Mutating a helical minibinder against a pentapeptide repeat protein

The target was a pentapeptide repeat-containing protein from Anaerolineae, possibly a single domain of it. Its binding site consisted mostly of loops bearing aromatic, aliphatic and charged side chains, beside a short helical stretch.

Target sequence: MGDQRKVSREELEKAAGQDQPDFQNCDLSSLDLGGADLKGVNLSRANLRGANLRGANLKEAYFLQADLTEADLREADLEGAILWEANLSRANLEGAKVELPTLAASILTGATMPDGTVHD

Starting binder, 71 residues: MEKIIEIAKKYAGEGNDYFVNAIAEAYEESKNSSEFRLSLERILGSKDFPKSVTVDERALLLKELIKAFEQ

The binder began with its third helix against target Gly80, Ile82, Trp84, Glu99 and Thr102. Its fourth helix shared Ile82 and Trp84 and extended to target Arg45, Tyr62, Leu64, Gln65 and Glu85. Each step mutated the working design, meaning the best one so far, and mutations carried forward only where stated. All structures and binding effects came from computation, not experiment.

1. The mutations p.Glu41Ala/p.Ala59Arg/p.Leu62Pro weakened predicted binding. Binder Glu41 had hydrogen-bonded to target Thr102, and binder Leu62 had rested on target Ile82 and Trp84. The variant could not be placed reliably. Proline may have disrupted the fourth helix, though its effect was not isolated.

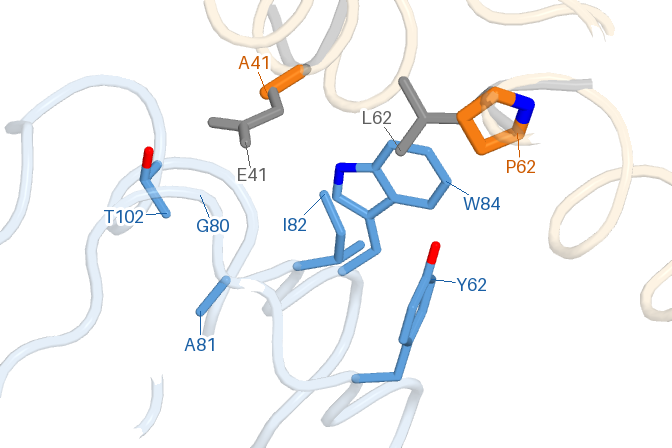
Mutations p.Glu41Ala/p.Leu62Pro overlaid on the earlier pose, with old side chains gray, new ones orange, and target residues including Ile82, Trp84 and Thr102 blue. Throughout, dashed lines are the polar contacts of just the one model drawn; some don't hold up in repeat predictions, and the text doesn't count them.

2. With p.Val55Met/p.Leu62Phe/p.Lys63Ala, computed binding went down. Binder Val55 had touched target Leu64 and Gln65, while binder Lys63 lay against target Tyr62. The new arrangement was uncertain, so crowding by the larger side chains and loss of the lysine contact remained only possibilities.

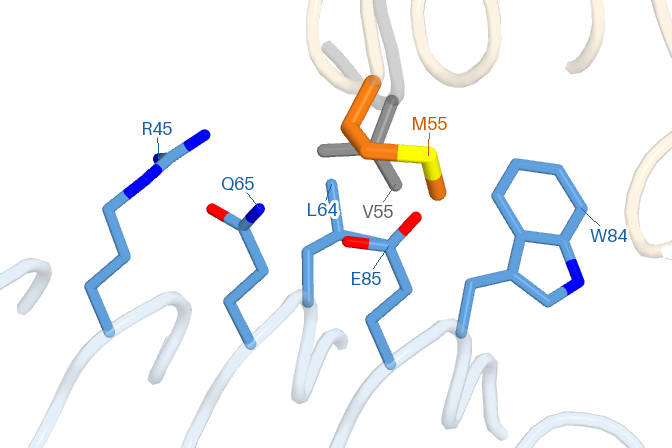
Mutation p.Val55Met laid onto the earlier pose near target Leu64 and Gln65.

3. Introducing p.Arg37Lys/p.Glu41Tyr/p.Arg58Met gave a poorer predicted binder. Binder Arg37 had hydrogen-bonded to the backbone of target Gly80, and binder Arg58 had formed a salt bridge with target Glu85. No dependable pose emerged, but uncharged methionine could not have preserved that bridge.

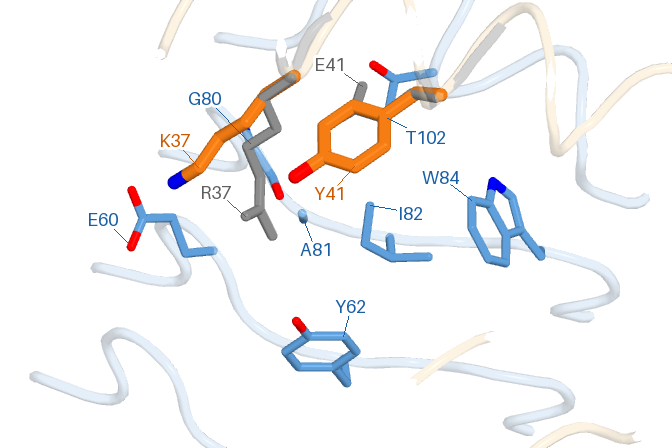
Mutations p.Arg37Lys/p.Glu41Tyr superimposed on the earlier pose beside target Gly80, Ile82 and Thr102.

4. The set p.Arg37Lys/p.Leu40Phe/p.Leu44Phe was expected to reduce affinity. Binder Leu44 had leaned on target Trp84, which binder Leu40 only grazed. Added rings may have been hard to fit around the tryptophan, although the model was too uncertain to show this.

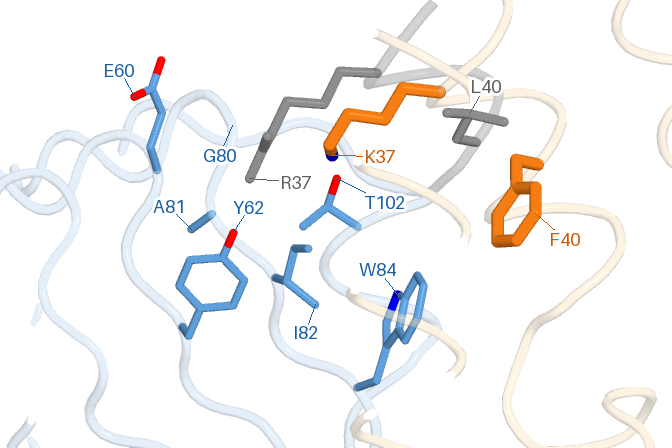
Mutations p.Arg37Lys/p.Leu40Phe with target Gly80, Ile82 and Trp84.

5. Predicted binding was much weaker after p.Arg37Lys/p.Glu41Ile/p.Arg58Gln. The new contacts could not be assigned. Isoleucine cannot reproduce a side-chain hydrogen bond to target Thr102, and glutamine lacks the charge to pair with target Glu85, so lost polar interactions were a plausible cause.

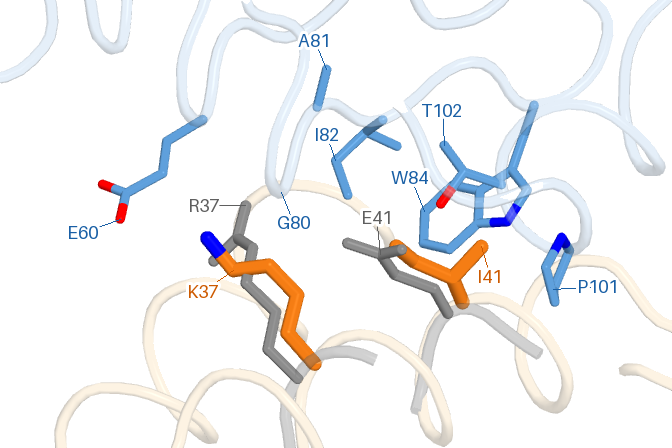
Mutations p.Arg37Lys/p.Glu41Ile near target Gly80, Ile82 and Thr102.

6. The pair p.Lys63Gln/p.Ile66Val raised computed binding and entered the working design. Where the binder's lysine had simply rested against target Tyr62, Gln63 formed a hydrogen bond. Binder position 66 had no persistent target contact before or after. The new bond may have outweighed packing lost at target Gly80, Ile82 and Glu99, but neither mutation was tested alone.

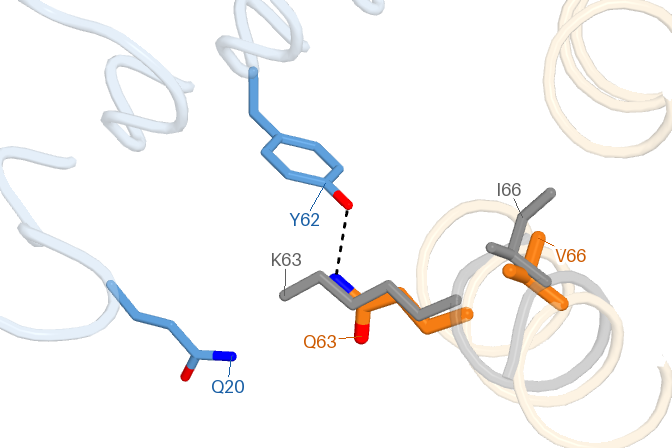
Mutations p.Lys63Gln/p.Ile66Val with target Gln20 and Tyr62.

7. After p.Glu41Gln/p.Leu44Met/p.Gly45Asp, predicted binding was essentially unchanged, and the working design stayed as it was. Binder position 41 exchanged hydrogen bonds to target Trp84 and Thr102 for bonding to the backbone of target Ala81. Binder Asp45 took up the former partners, while Met44 preserved the leucine's contact with target Trp84. Gains and losses apparently balanced.

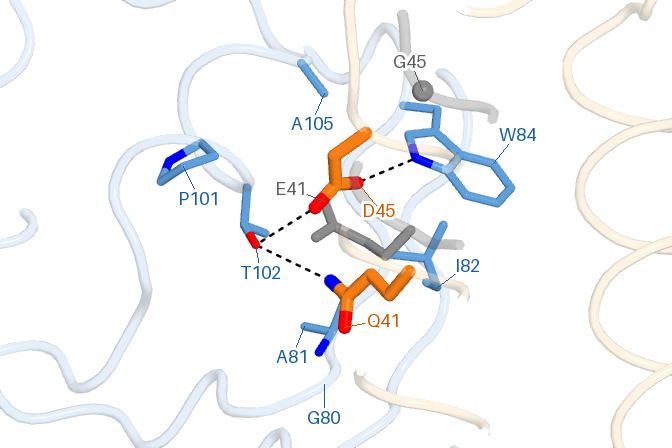
Mutations p.Glu41Gln/p.Gly45Asp beside target Ala81, Trp84 and Thr102.

8. The combination p.Ala12Leu/p.Glu41Asn/p.Val55Leu was expected to enhance affinity greatly and was carried forward. Binder Asn41 retained hydrogen bonds to target Trp84 and Thr102, and added side-chain bonds to Trp84 and the target's Ala81 backbone. Unlike glutamate, this shorter amide both donates and accepts hydrogen bonds, which probably suited the spot. Binder Leu55 kept valine's contacts with target Gln65 and Glu85 and also reached Trp84. Binder position 12 remained off the interface, and individual contributions were unresolved.

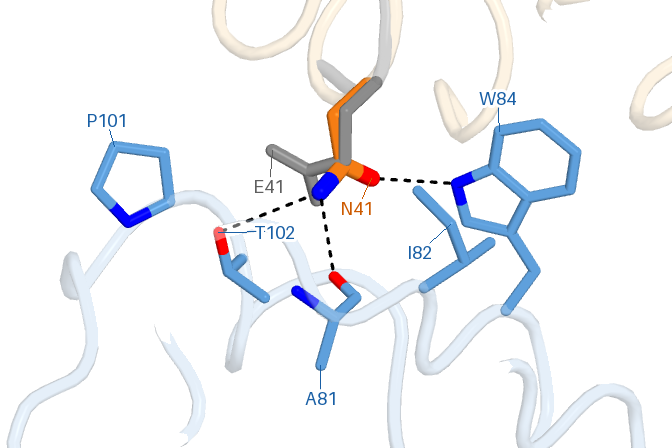
Mutation p.Glu41Asn among target Ala81, Ile82, Trp84 and Thr102.

9. Computed binding fell sharply with p.Arg37Met/p.Leu62Ile. Both new side chains gained contact with target Tyr62 and Ile82, but methionine gave up arginine's hydrogen bond to target Gly80. Binder Asn41 also lost its backbone bond to target Trp84, and Leu55 and Ala59 on the binder lost some packing. The extra contact may have come at the cost of shifting the interface.

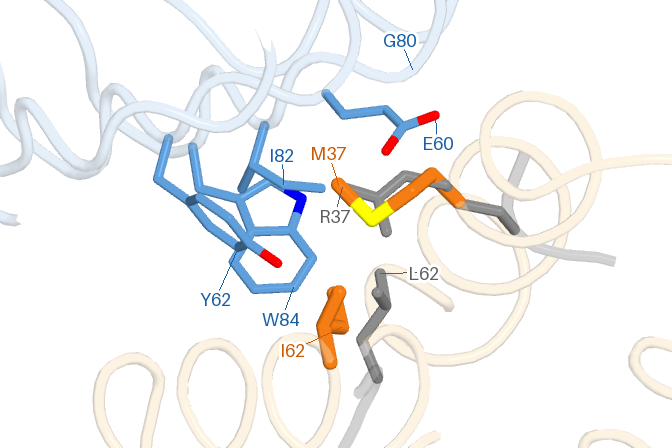
Mutations p.Arg37Met/p.Leu62Ile with target Tyr62, Gly80, Ile82 and Trp84.

10. The variant p.Arg37Glu/p.Lys51Ile/p.Gln63Lys was a far poorer predicted binder. Binder Arg37 had touched target Glu60 and bonded to Gly80, whereas glutamate only brushed Gly80, perhaps repelled by the nearby acid. Restoring binder Lys63 removed the hydrogen bond to target Tyr62, consistent with step 6. Neither residue at binder position 51 made steady contact.

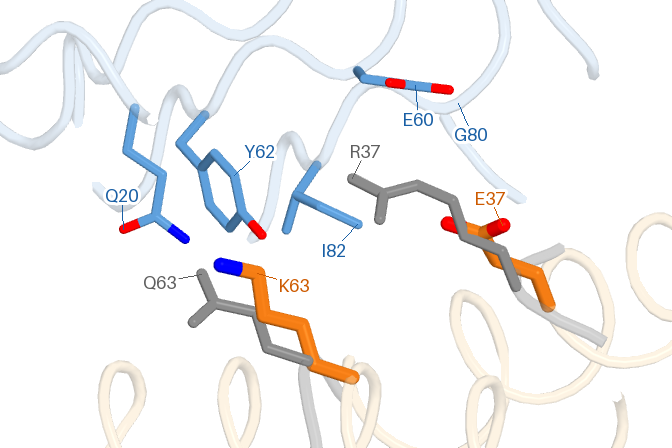
Mutations p.Arg37Glu/p.Gln63Lys near target Glu60, Tyr62 and Gly80.

11. Making p.Leu38Phe/p.Arg58Lys lowered computed binding. Binder Phe38 kept the leucine's contact with target Glu99 and added Pro101, while binder Lys58 lay on target Trp84 as arginine had. These contacts did not explain the decline.

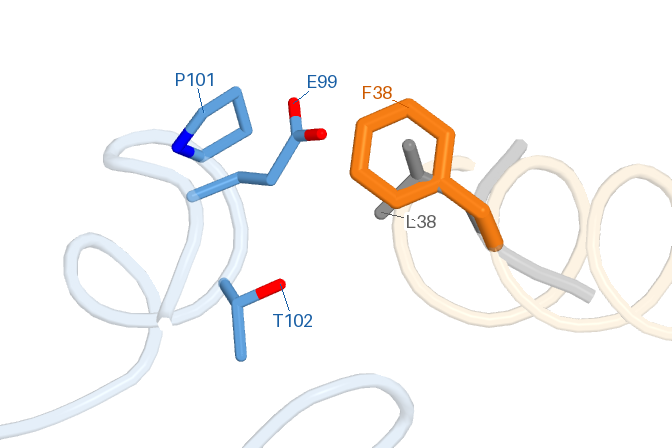
Mutation p.Leu38Phe beside target Glu99 and Pro101.

12. With p.Asn41Val/p.Ala59Ser, predicted binding became much weaker. Binder Val41 still touched target Ile82, but the hydrogen bonds to target Ala81, Trp84 and Thr102 disappeared. Binder Ser59 only skimmed target Tyr62, where alanine had packed, and binder Gln63 lost hold of that tyrosine too. Removing the asparagine network probably contributed.

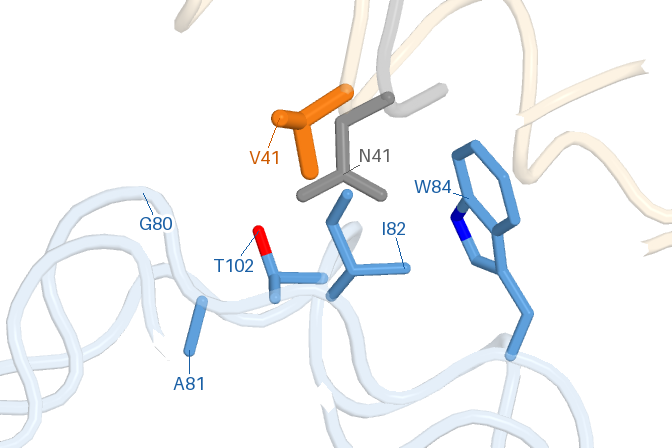
Mutation p.Asn41Val with target Ala81, Ile82, Trp84 and Thr102.

13. The mutations p.Arg37Met/p.Leu44Lys/p.Leu55Phe were expected to reduce affinity substantially. Both binder leucines had lain against target Trp84. A charge at one position and a rigid ring at the other may have spoiled that fit, but there was no trustworthy pose to confirm it.

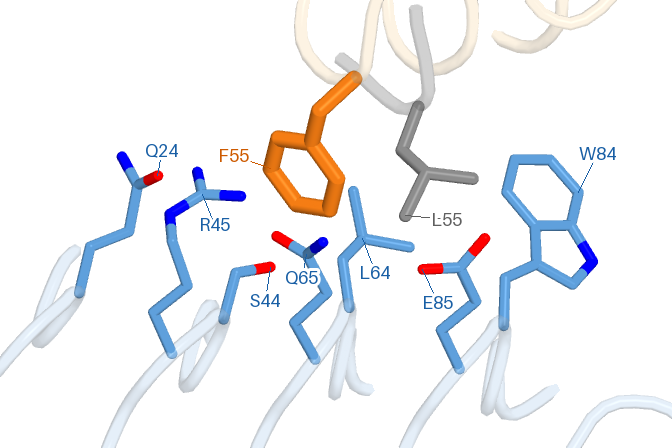
Mutation p.Leu55Phe overlaid on the earlier pose near target Gln65, Trp84 and Glu85.

14. Introducing p.Arg37Phe/p.Arg42Ala/p.Ala59Val produced a better predicted binder, which became the working design. Binder Phe37 traded the hydrogen bond to target Gly80 for packing against Gly80 and Ile82. Binder Val59 extended alanine's contact with target Tyr62 to Leu64 and Trp84. Binder Ala42 just grazed target Pro101, replacing an arginine with no lasting contact. Fuller coverage of the hydrophobic surface was a likely reason for the joint gain.

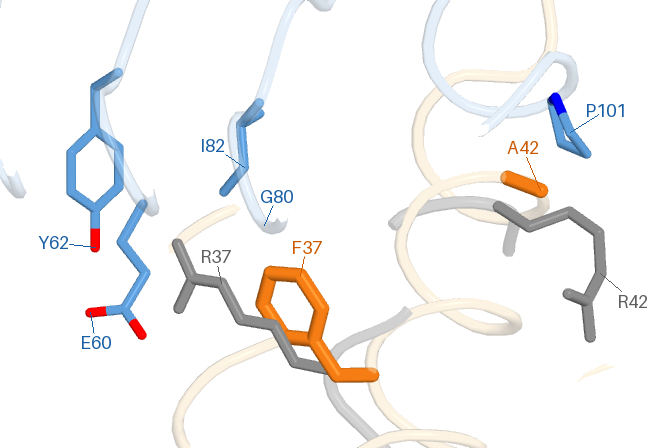
Mutations p.Arg37Phe/p.Arg42Ala with target Gly80, Ile82 and Pro101.

15. The pair p.Leu44Phe/p.Leu55Pro sent computed binding steeply down. Binder Phe44 maintained contact with target Trp84. Binder Pro55, however, touched only target Leu64, where leucine had also covered Gln65, Trp84 and Glu85. Its shorter reach, and perhaps its constrained backbone, could have accounted for the loss.

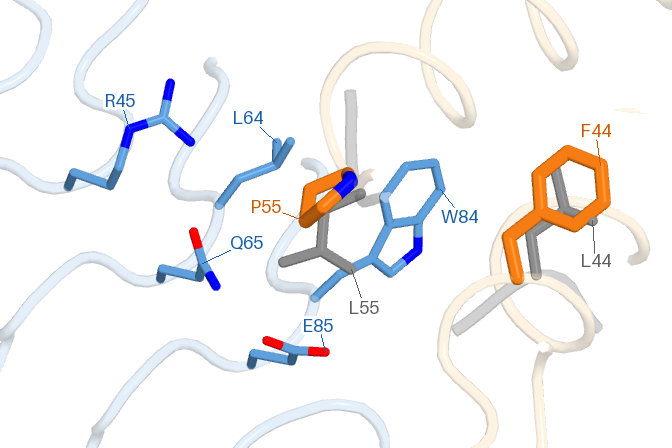
Mutations p.Leu44Phe/p.Leu55Pro near target Leu64, Gln65, Trp84 and Glu85.

16. Predicted binding was far weaker for p.Asn41Asp/p.Leu55Tyr/p.Gln63Phe. The complex could not be modelled with confidence. Aspartate lacks the donor with which binder Asn41 had engaged the backbone of target Ala81, and phenylalanine cannot replace glutamine's hydrogen bond to target Tyr62. Tyrosine may also have been too bulky for the leucine's place.

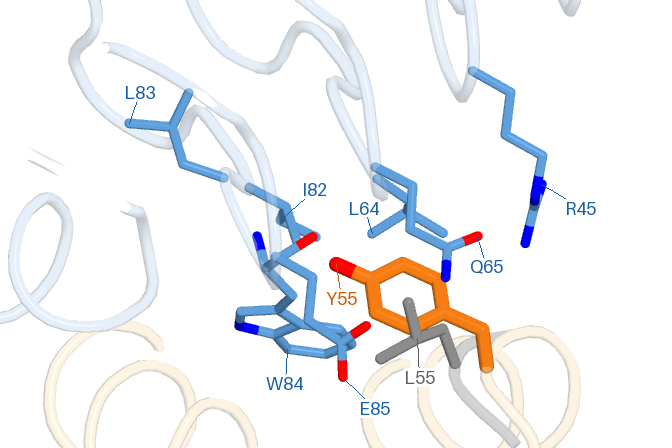
Mutation p.Leu55Tyr laid onto the earlier pose beside target Leu64, Gln65 and Trp84.

17. The set p.Leu44Tyr/p.Arg58Met/p.Ala68Glu made a much poorer predicted binder. Binder positions 44 and 58 stayed on target Trp84, and the tyrosine added contact with target Ala105 and a hydrogen bond to Glu85. Binder position 68 remained uninvolved. Meanwhile, target Trp84 lost its bond to the binder's Asn41 backbone and its contact with binder Leu55, and target Tyr62 parted from binder Val59. Those losses may have outweighed the local gains.

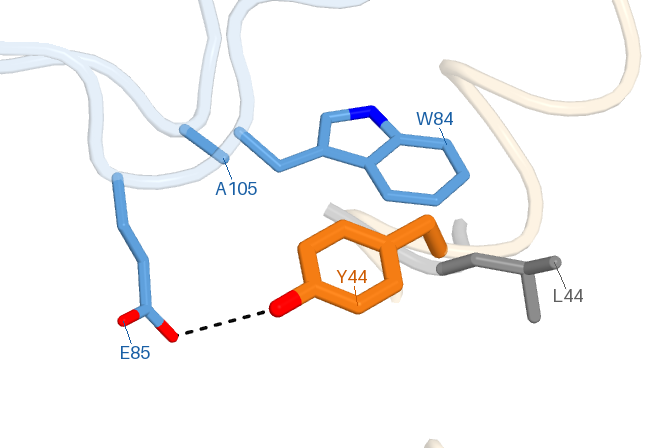
Mutation p.Leu44Tyr with target Trp84, Glu85 and Ala105.

18. After p.Phe37Val/p.Leu38Val/p.Val59Tyr, computed binding dropped markedly. Binder Val37 no longer reached target Gly80 or Ile82, and binder Val38 scarcely met target Glu99. Despite its size, binder Tyr59 retained only target Tyr62, losing Leu64 and Trp84. The new valines were plausibly too short and the tyrosine too large.

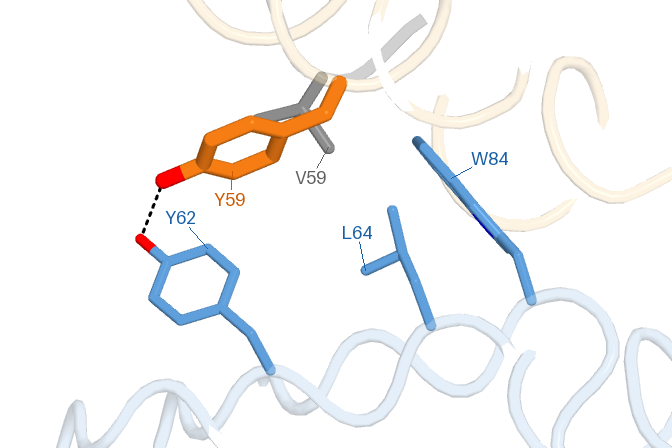
Mutation p.Val59Tyr beside target Tyr62, Leu64 and Trp84.

19. The combination p.Phe37Arg/p.Leu55Val/p.Val59Lys was expected to reduce affinity. Replacing the ring with binder Arg37 brought hydrogen bonds to target Tyr62 and Gly80, and binder Arg58 regained its salt bridge with target Glu85. Yet binder positions 55 and 59 both left target Trp84, suggesting that the polar gains did not compensate for reduced packing there.

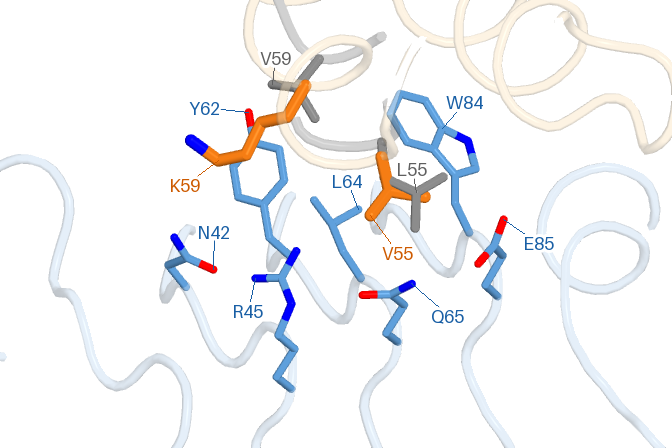
Mutations p.Leu55Val/p.Val59Lys near target Tyr62, Leu64 and Trp84.

The best design overall came from step 14, with far stronger predicted binding than the start and a confidently modelled interface. It carried p.Ala12Leu/p.Arg37Phe/p.Glu41Asn/p.Arg42Ala/p.Val55Leu/p.Ala59Val/p.Lys63Gln/p.Ile66Val, accumulated in steps 6, 8 and 14.

Final sequence: MEKIIEIAKKYLGEGNDYFVNAIAEAYEESKNSSEFFLSLNAILGSKDFPKSVTLDERVLLLQELVKAFEQ

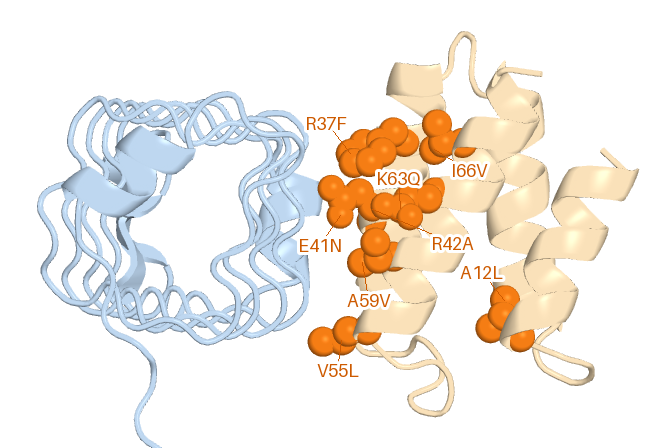
The whole final complex, with the target pale blue, the binder pale orange and side chains differing from the start as orange spheres.

For this target, the predictions favored surrounding Trp84 with binder Leu44, Leu55, Val59, Leu62 and the long side chain of Arg58. Moderately sized aliphatic residues at binder positions 55 and 59 also covered target Leu64. Binder Phe37 lay over target Gly80 and Ile82, and binder Leu38 met target Glu99.

The favored polar residues were neutral amides: binder Asn41 for target Trp84 and the Ala81 backbone, and binder Gln63 for target Tyr62. Binder Asp56 and Lys51 formed salt bridges with target Arg45 and Glu85, respectively, and binder Lys47 bonded to the backbone of target Ala104.

The predictions disfavored binders with proline in the fourth helix, aromatic rings at 44, 55 or 59, hydrophobic residues or aspartate at 41, glutamate at 37, or a replacement for Arg58. Because mutations always came in groups, these preferences were inferred from combinations. Added contacts did not improve predicted binding when the variant also loosened the binder's hold on target Trp84.